# Fitting a nanobody to a Tat pathway signal protein

How does a binder hold a surface built largely of helices, where small alanines lie among larger hydrophobic side chains and polar groups? It must cover the greasy parts without crowding them, and find partners for the polar atoms it buries. Our target, a Tat pathway signal protein from Betaproteobacteria, poses this problem to a nanobody.

Target sequence: MDVPDHPIDSENQPQENRQRARRRFIHGVGVAVPAIMTVRSPSALAAQCFAPSAAASIALLHSRLDREHLDCLGRTPGFWKNAAKPDNPNHGYWITAGGEGVLFSTVFASGFPGKTLKNVLGLGGNQNYEALGRHLAAAYLNFKIGWVPATVLSLQDLIDMWNGRAGSYSPTAGVTWNAAQIVAYLLTTMPL

Starting nanobody: QVQLQESGGGLVAAGGSLRLSCAASGNISSLIAIGWYRQAPGKERELVASILGGFRIKYADSVKGRFTISRDNAKNTVYLAMASLKPEDTAVYYCAAIDLTSDSDSFYDADNMDYWGQGTQVTVSS

The predicted pose of the binder on its target:
């Protein structure tokens, strides 16, 4: 899945040559997935992340196990809420992730009938699990654009979290998470 | 409602140790993170250490290796074990937590905490 390099170099056609040349350097030179290789940002802000079952084991033992991990570069509900706005500099990521026009309930059964992902990202409370809904919408978009590897957190994991939101989601045998624990776990995949 | 109550502060000589406790009560099942913040005279509150749902611990760079945050789920209490204390650690230490209903995108920033304790003074004499 391609990630447009929207905020980095297309509109800033080296505008003032000499002037704010520094700004161009600061924008980095990422292109494809912008790789975002802006200076130090991605790697300095990436977080080790684990699948739900591994995270549950780590939390249960109160210690960090040496486990294989991948880095996550997911973004928060606030990032995606703003990116969904057409005039936002990050709107290209929203389009690339396929966020436009998607109903939440198409991905998450029975969730917020009639509301799009954009609508759900704008909800401000927790009636009917709005807080979990915002975080799952963001996690879905992170999955779609590849900022959180599917081998760490799959679409089915997200669906299972929604279906188990009332306290029956089980990341591994013998453990259940309530909605707050699910949200806290999802945030570990969203360092930026 | 969540109530947070700190204890364990006091006066200690440089190089010494203290252990702070934060007892949480009320509707604590809605909390997604809980941690310690401090405010020195004339400065803003800053993160010391925080636990995100039992999944990740974050420390301020200035305390790494000297401070340890931990949690006793049976007692609903979060601890901050402070060792090798320095005069610059002198501050009021606050327990703070963020609720699942928070609309915040930054769950470490002091400005985004939903609940605060009253604070406990730690004074490190040189």
């Amino acid at each position: 899945m391609d990630v447009p390099d929207h905020p980095i170099d297309s509109e800033n056609q080296p505008q003032e040559n000499r002037q704010r040349a520094r700004r161009r350097f600061i924008h980095g030179v990422g292109v494809a997935v912008p790789a975002i290789m802006t200076v130090r940002s991605p790697s300095a802000l990436a977080a080790q992340c684990f699948a739900p079952s591994a995270a549950a084991s780590i939390a249960l033992l109160h210690s960090r196990l040496d486990r294989e991990h991948l880095d996550c570069l997911g973004r928060t509900p606030g990032f995606w809420k703003n990116a969904a706005k057409p005039d936002n500099p990050n709107h290209g990521y929203w389009i690339t992730a396929g966020g436009e026009g998607v109903l939440f309930s198409t991905v998450f059964a029975s969730g917020f009938p009639g509301k799009t992902l954009k609508n759900v990202l704008g909800l401000g409370g927790n009636q009917n699990y709005e807080a979990l809904g915002r975080h799952l919408a963001a996690a879905y978009l992170n999955f779609k654009i590849g900022w959180v590897p599917a081998t760490v957190l799959s679409l089915q994991d997200l669906i299972d979290m929604w279906n188990g939101r009332a306290g029956s989601y089980s990341p591994t045998a013998g453990v259940t998470w309530n909605a707050a624990q699910i949200v806290a776990y999802l945030l570990t995949t969203m360092p930026l | 409602q969540v109530q947070l109550q700190e204890s364990g502060g006091g006066l200690v000589a440089a190089g010494g140790s203290l252990r702070l406790s934060c007892a949480a009560s009320g509707n604590i099942s809605s909390l997604i993170a809980i941690g310690w913040y401090r405010q020195a005279p004339g400065k803003e509150r800053e993160l010391v250490a925080s636990i995100l749902g039992g999944f990740r611990i974050k420390y301020a760079d200035s305390v790494k290796g000297r401070f340890t945050i931990s949690r006793d789920n049976a007692k609903n209490t979060v601890y901050l074990a402070m060792a090798s204390l320095k005069p610059e650690d002198t501050a009021v230490y606050y327990c703070a937590a963020i609720d699942l209903t928070s609309d915040s995108d930054s769950f470490y920033d002091a400005d985004n905490m939903d609940y605060w304790g009253q604070g406990t003074q730690v004074t490190v004499s040189s």

Every structure and binding outcome here is computed, and none is measured. Residues are numbered sequentially along each chain, without an antibody numbering scheme. Each variant carries one or more swaps in the nanobody and is compared with the template, the best design so far.

## Contacts from the CDR2 and CDR3 loops

If we change leucine 52 to isoleucine, does the nanobody lose its grip?

Prediction: yes, it loosens greatly. In CDR2, Leu52 rests against the target's Ala184, Leu187 and Thr188, whereas the variant finds no convincing pose. Both side chains are the same size, so branching nearer the backbone may be the trouble.

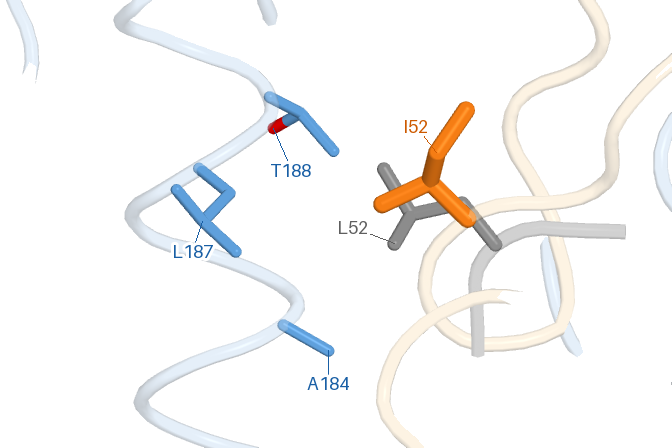
Leucine 52 to isoleucine beside Ala184, Leu187 and Thr188, with the old side chain gray, the new one orange and target residues blue. Each close-up shows one of several predicted models, with close polar atoms joined by dashes; the text follows the consensus of the predictions, so the two can differ.

True or false: threonine 101 to serine strengthens binding.

Prediction: true, binding improves. This CDR3 residue moves from the target's Asn126 to Gly125. As the pose shifts, the binder's Ser29 gains a backbone hydrogen bond to target Asn178, and its Leu100 reaches Ala179 and Val183. Shedding a methyl group may let the loop settle closer. This variant becomes the template.

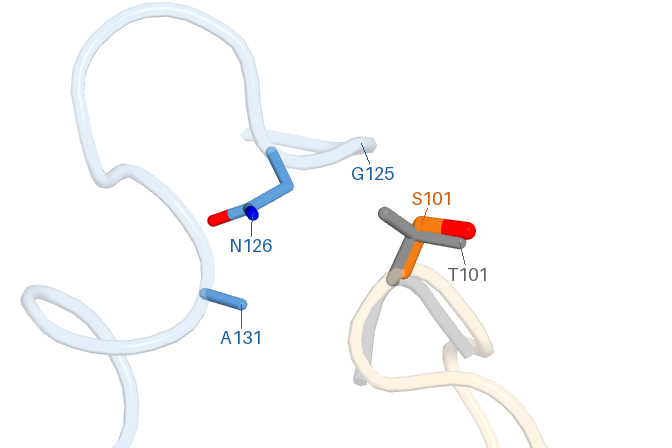
Threonine 101 to serine, with target Gly125, Asn126 and Ala131.

Is arginine 56 to phenylalanine an upgrade?

Prediction: no, it is a large downgrade. Arg56, in CDR2, hydrogen-bonds to the target backbone at Gln48 and Thr188. Phenylalanine cannot, and the nanobody docks differently, laying the ring against target Ala55, Trp177, Ala184, Tyr185 and Thr188. That packing apparently cannot replace what arginine supplies.

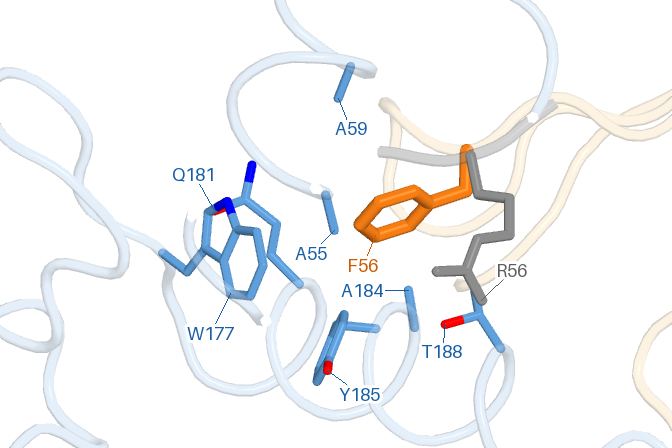
Arginine 56 to phenylalanine near target Trp177, Tyr185 and Thr188, with the old binder overlaid on the new pose.

Would changing leucine 100 to isoleucine loosen the hold?

Prediction: no, it tightens. Both CDR3 side chains touch the target's Asn126, Ala131, Ala179, Ala180 and Val183, so the contacts do not explain the gain. Isoleucine may simply fit this mostly nonpolar patch better. Ile100 joins the template.

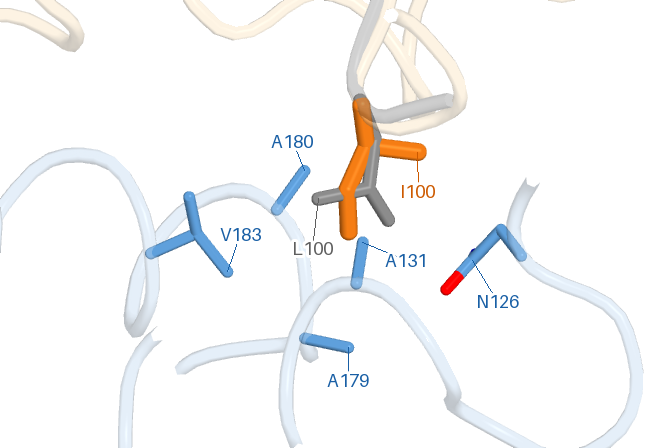
Leucine 100 to isoleucine among target Asn126, Ala131, Ala179, Ala180 and Val183.

True or false: isoleucine 98 to leucine improves binding.

Prediction: false, binding is essentially unchanged. Neither side chain keeps contact with the target from this CDR3 position, which may be why the exchange matters little. The template retains Ile98.

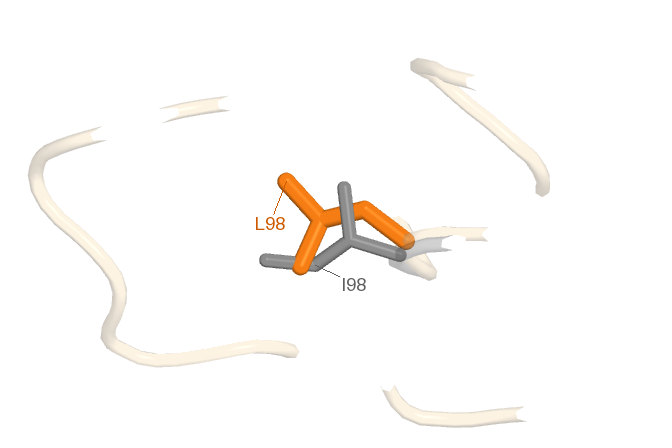
Isoleucine 98 to leucine, with no target residue near enough to draw.

## CDR2 and the neighbouring loops

Do three swaps together make an upgrade: phenylalanine 55 to isoleucine, serine 104 to threonine and serine 106 to glycine?

Prediction: yes, they do. In CDR2, Ile55 keeps the ring's contacts with target Ala55, Tyr185 and Thr188, but gives up Ala59, Trp177 and Ala184. In CDR3, position 104 previously had no lasting contact. Thr104 now nestles against target Thr76, Pro77 and His135 and hydrogen-bonds to the Gly78 backbone. Position 106 stays clear of the target.

The pose shifts, and the binder's Arg56 bonds to the backbone of target Met190, while its Ser102 and Asp105 lose hydrogen bonds. No single swap can claim the credit, and all three enter the template.

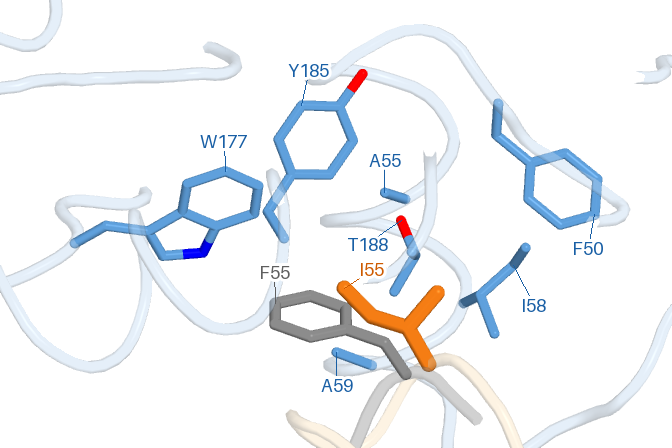
Phenylalanine 55 to isoleucine, with target Ala55, Ala59, Trp177, Tyr185 and Thr188.

Does the grip slacken with serine 30 to glycine, isoleucine 55 to phenylalanine and arginine 56 to lysine?

Prediction: yes, it slackens. Position 30, in CDR1, only grazes target Ala180 either way. Phe55 recovers its broader footprint, but Lys56 lacks arginine's bond to target Met190 and merely brushes Thr188 and a few other residues. The binder's Ile32 also leaves Val183 and Ala184. Lysine keeps the charge, so losing arginine's shape and hydrogen bonding is a plausible cause, though the swaps cannot be separated.

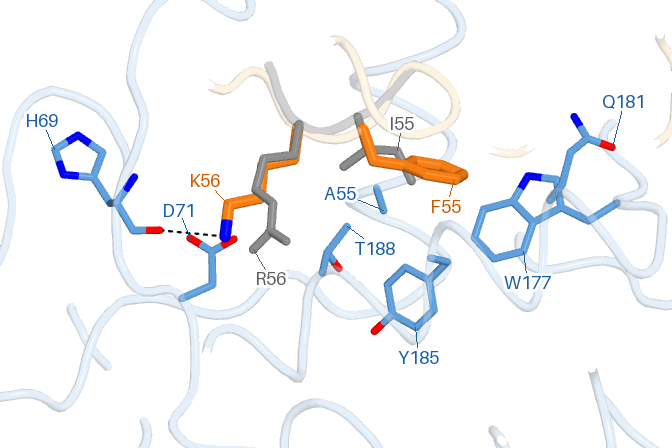
Isoleucine 55 to phenylalanine and arginine 56 to lysine, near target Trp177, Tyr185 and Thr188.

True or false: leucine 52 to phenylalanine strengthens binding.

Prediction: false, binding gets much weaker. The ring keeps target Leu187 and Thr188 but misses Ala184, and the shifted pose breaks the bond from binder Arg56 to Met190. With isoleucine also faring poorly, this spot seems to need leucine's shape as well as its greasiness.

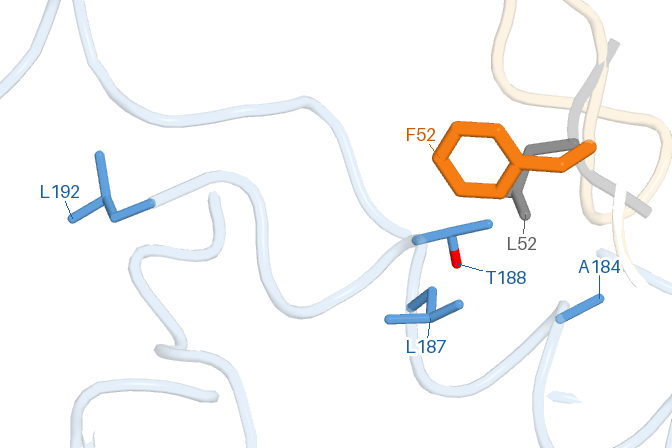
Leucine 52 to phenylalanine beside target Ala184, Leu187, Thr188 and Leu192.

Is it an upgrade to combine serine 30 to arginine, glycine 54 to tyrosine and arginine 56 to phenylalanine?

Prediction: no, it is a steep downgrade, in a different pose. Arg30 skims target Asn126 instead of Ala180, and Tyr54 loses glycine's faint contact with Ile58 and Ala59. Phe56 again occupies the patch around target Trp177 and Tyr185, forfeiting the Met190 bond. That swap was damaging alone, so we learn little about the other two.

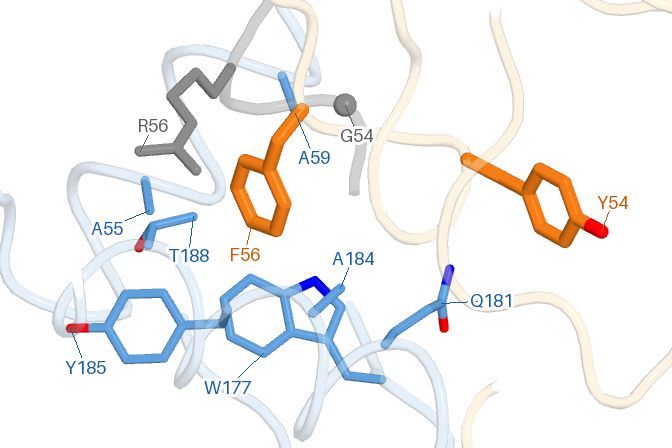
Arginine 56 to phenylalanine and glycine 54 to tyrosine, near target Ala59, Trp177, Tyr185 and Thr188.

## Positions at the margins of the interface

Would aspartate 99 to glutamate cost the nanobody its grip?

Prediction: yes, it loosens sharply. Neither acid holds a contact with the target, so direct contacts offer no explanation. The pose shifts, pulling binder Ile32 off target Val183 and Ala184, and Arg56 off Met190. Perhaps the shorter aspartate helps to shape CDR3.

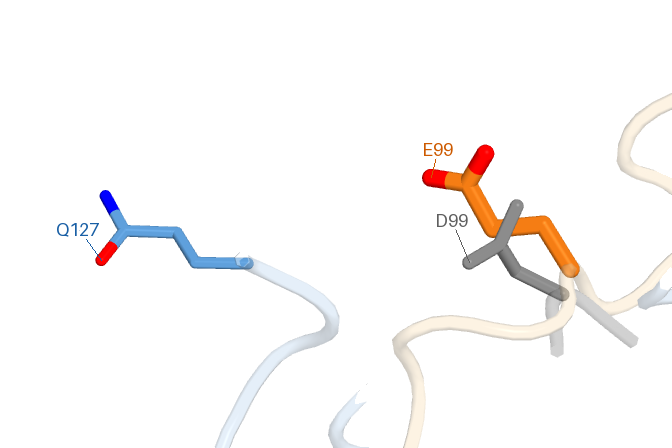
Aspartate 99 to glutamate, with target Gln127.

True or false: binding improves with leucine 31 to alanine, arginine 56 to serine and isoleucine 57 to valine.

Prediction: false, it weakens greatly. Ala31 loses a glancing CDR1 contact with target Ala180, and position 57 has no steady partner before or after. Ser56 still touches target Thr188 but makes no bond to Met190. Its short reach is a likely cause, though the other swaps may contribute.

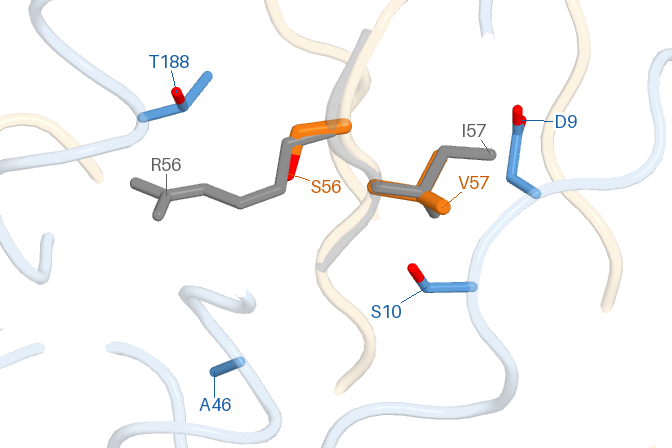
Arginine 56 to serine and isoleucine 57 to valine near target Ala46 and Thr188, with the old binder overlaid on the new pose.

## The CDR3 face

Is phenylalanine 107 to tyrosine an upgrade?

Prediction: no, it is a downgrade. Phe107 lies against the target's Leu187 and Leu192, while Tyr107 holds neither, and binder Thr104 slips off Thr76 and His135. The added hydroxyl is probably ill suited to a surface of leucines, which offer it no hydrogen bond.

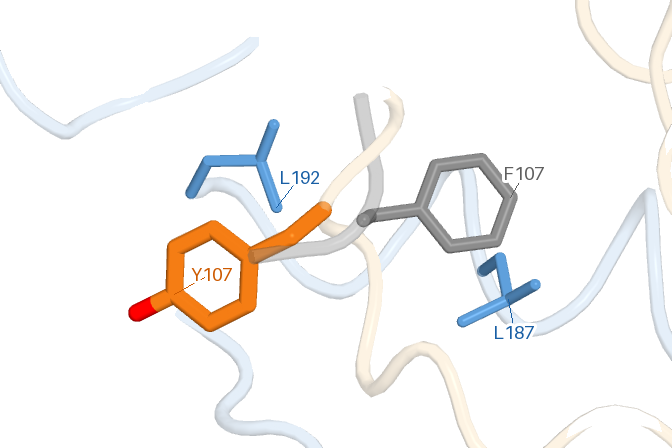
Phenylalanine 107 to tyrosine, with target Leu187 and Leu192.

If we change serine 101 to arginine, does the hold weaken?

Prediction: yes, by a wide margin. Ser101 touches target Gly125, and its backbone hydrogen-bonds to Arg134. Arg101 adds contact with Asn126 but loses that bond as the pose shifts. Since serine also outperforms threonine, space seems limited here, and a positive charge near target Arg134 may add to the cost.

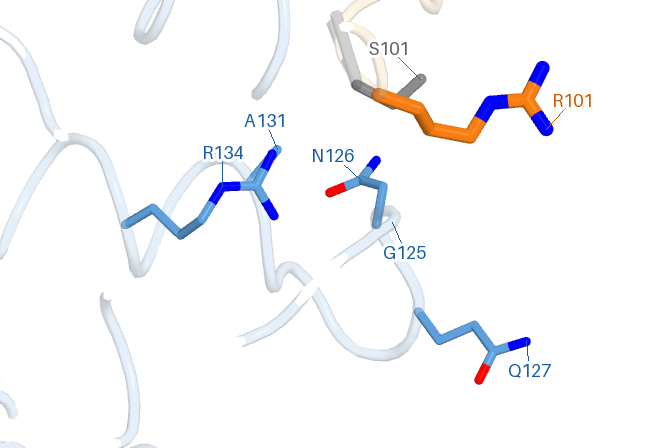
Serine 101 to arginine, with target Gly125, Asn126 and Arg134.

True or false: isoleucine 100 to arginine tightens binding.

Prediction: false, binding is far weaker. Ile100 covers target Ala131, Ala179, Ala180 and Val183, whereas Arg100 only grazes Asn126. A new salt bridge from binder Asp103 to target Arg134 does not rescue it. The nonpolar patch presumably cannot accommodate a long, charged side chain.

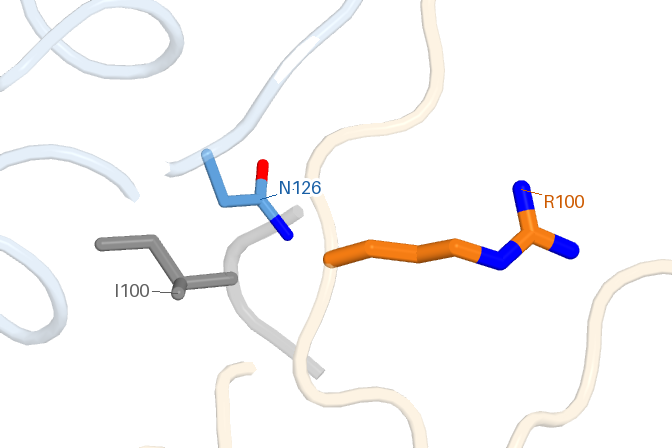
Isoleucine 100 to arginine near target Asn126, with the old binder overlaid on the new pose.

## Hydrogen bonds from CDR1 and CDR2

Is serine 29 to histidine an upgrade?

Prediction: no, it is a sideways move. Both CDR1 residues bond to target Asn178 through their backbone, which likely leaves the side chain some freedom. Ser29 stays.

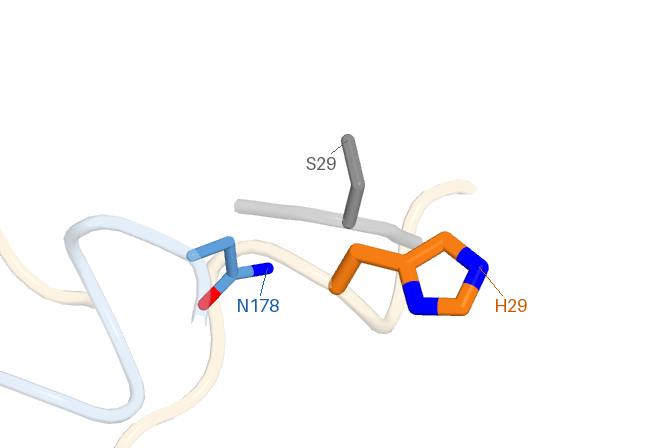
Serine 29 to histidine beside target Asn178.

Would arginine 56 to asparagine loosen the grip?

Prediction: yes, severely. Arg56 leans on target Thr188 and bonds to the Met190 backbone, while Asn56 scarcely reaches Thr188. Binder Phe107 also leaves target Leu192. Asparagine can donate hydrogen bonds, but seems to lack the length and charge that suit this position.

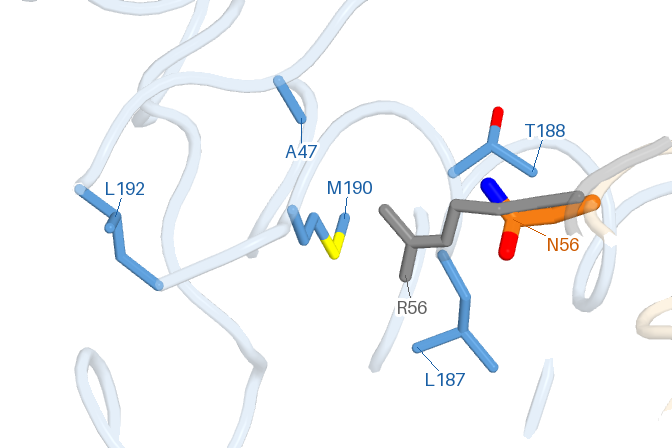
Arginine 56 to asparagine, with target Thr188, Met190 and Leu192.

## What this target wants

The best design carries Ile55, Ile100, Ser101, Thr104 and Gly106. It has a confidently modelled interface and is predicted to bind far better than the starting nanobody.

Final nanobody: QVQLQESGGGLVAAGGSLRLSCAASGNISSLIAIGWYRQAPGKERELVASILGGIRIKYADSVKGRFTISRDNAKNTVYLAMASLKPEDTAVYYCAAIDISSDTDGFYDADNMDYWGQGTQVTVSS

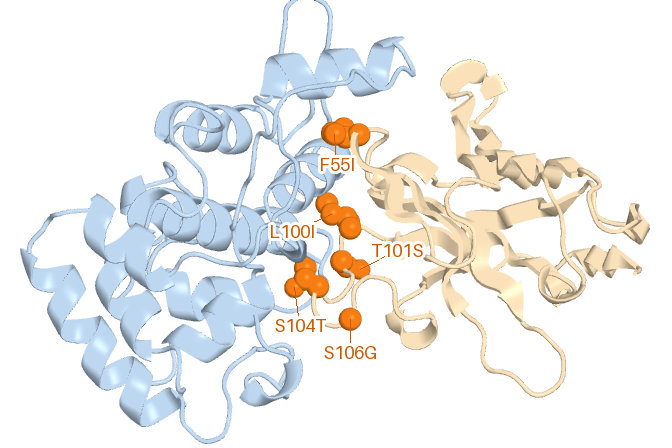
The final complex, with the target pale blue, the binder pale orange and the side chains changed from the start as orange spheres.

The predictions favor closely fitted hydrophobic side chains along the target's helix from Ala179 to Thr188. The binder's Ile100 covers Ala179, Ala180 and Val183, with Ile32 alongside. Its Leu52 meets Ala184, Leu187 and Thr188, and its Phe107 lies on Leu187 and Leu192.

Around this core, they favor an arginine at binder position 56 to reach the target backbone, a small serine at 101 and an aspartate at 99, despite its lack of steady contact. Ile55, Thr104 and Gly106 are supported only as a group. Binder positions 29 and 98 each tolerate the one alternative tried.

The predictions count against replacing Arg56, altering the shape of Leu52, lengthening Asp99, adding a hydroxyl to Phe107 or placing arginine at 100 or 101. On this surface, even a chemically conservative swap can change predicted binding greatly.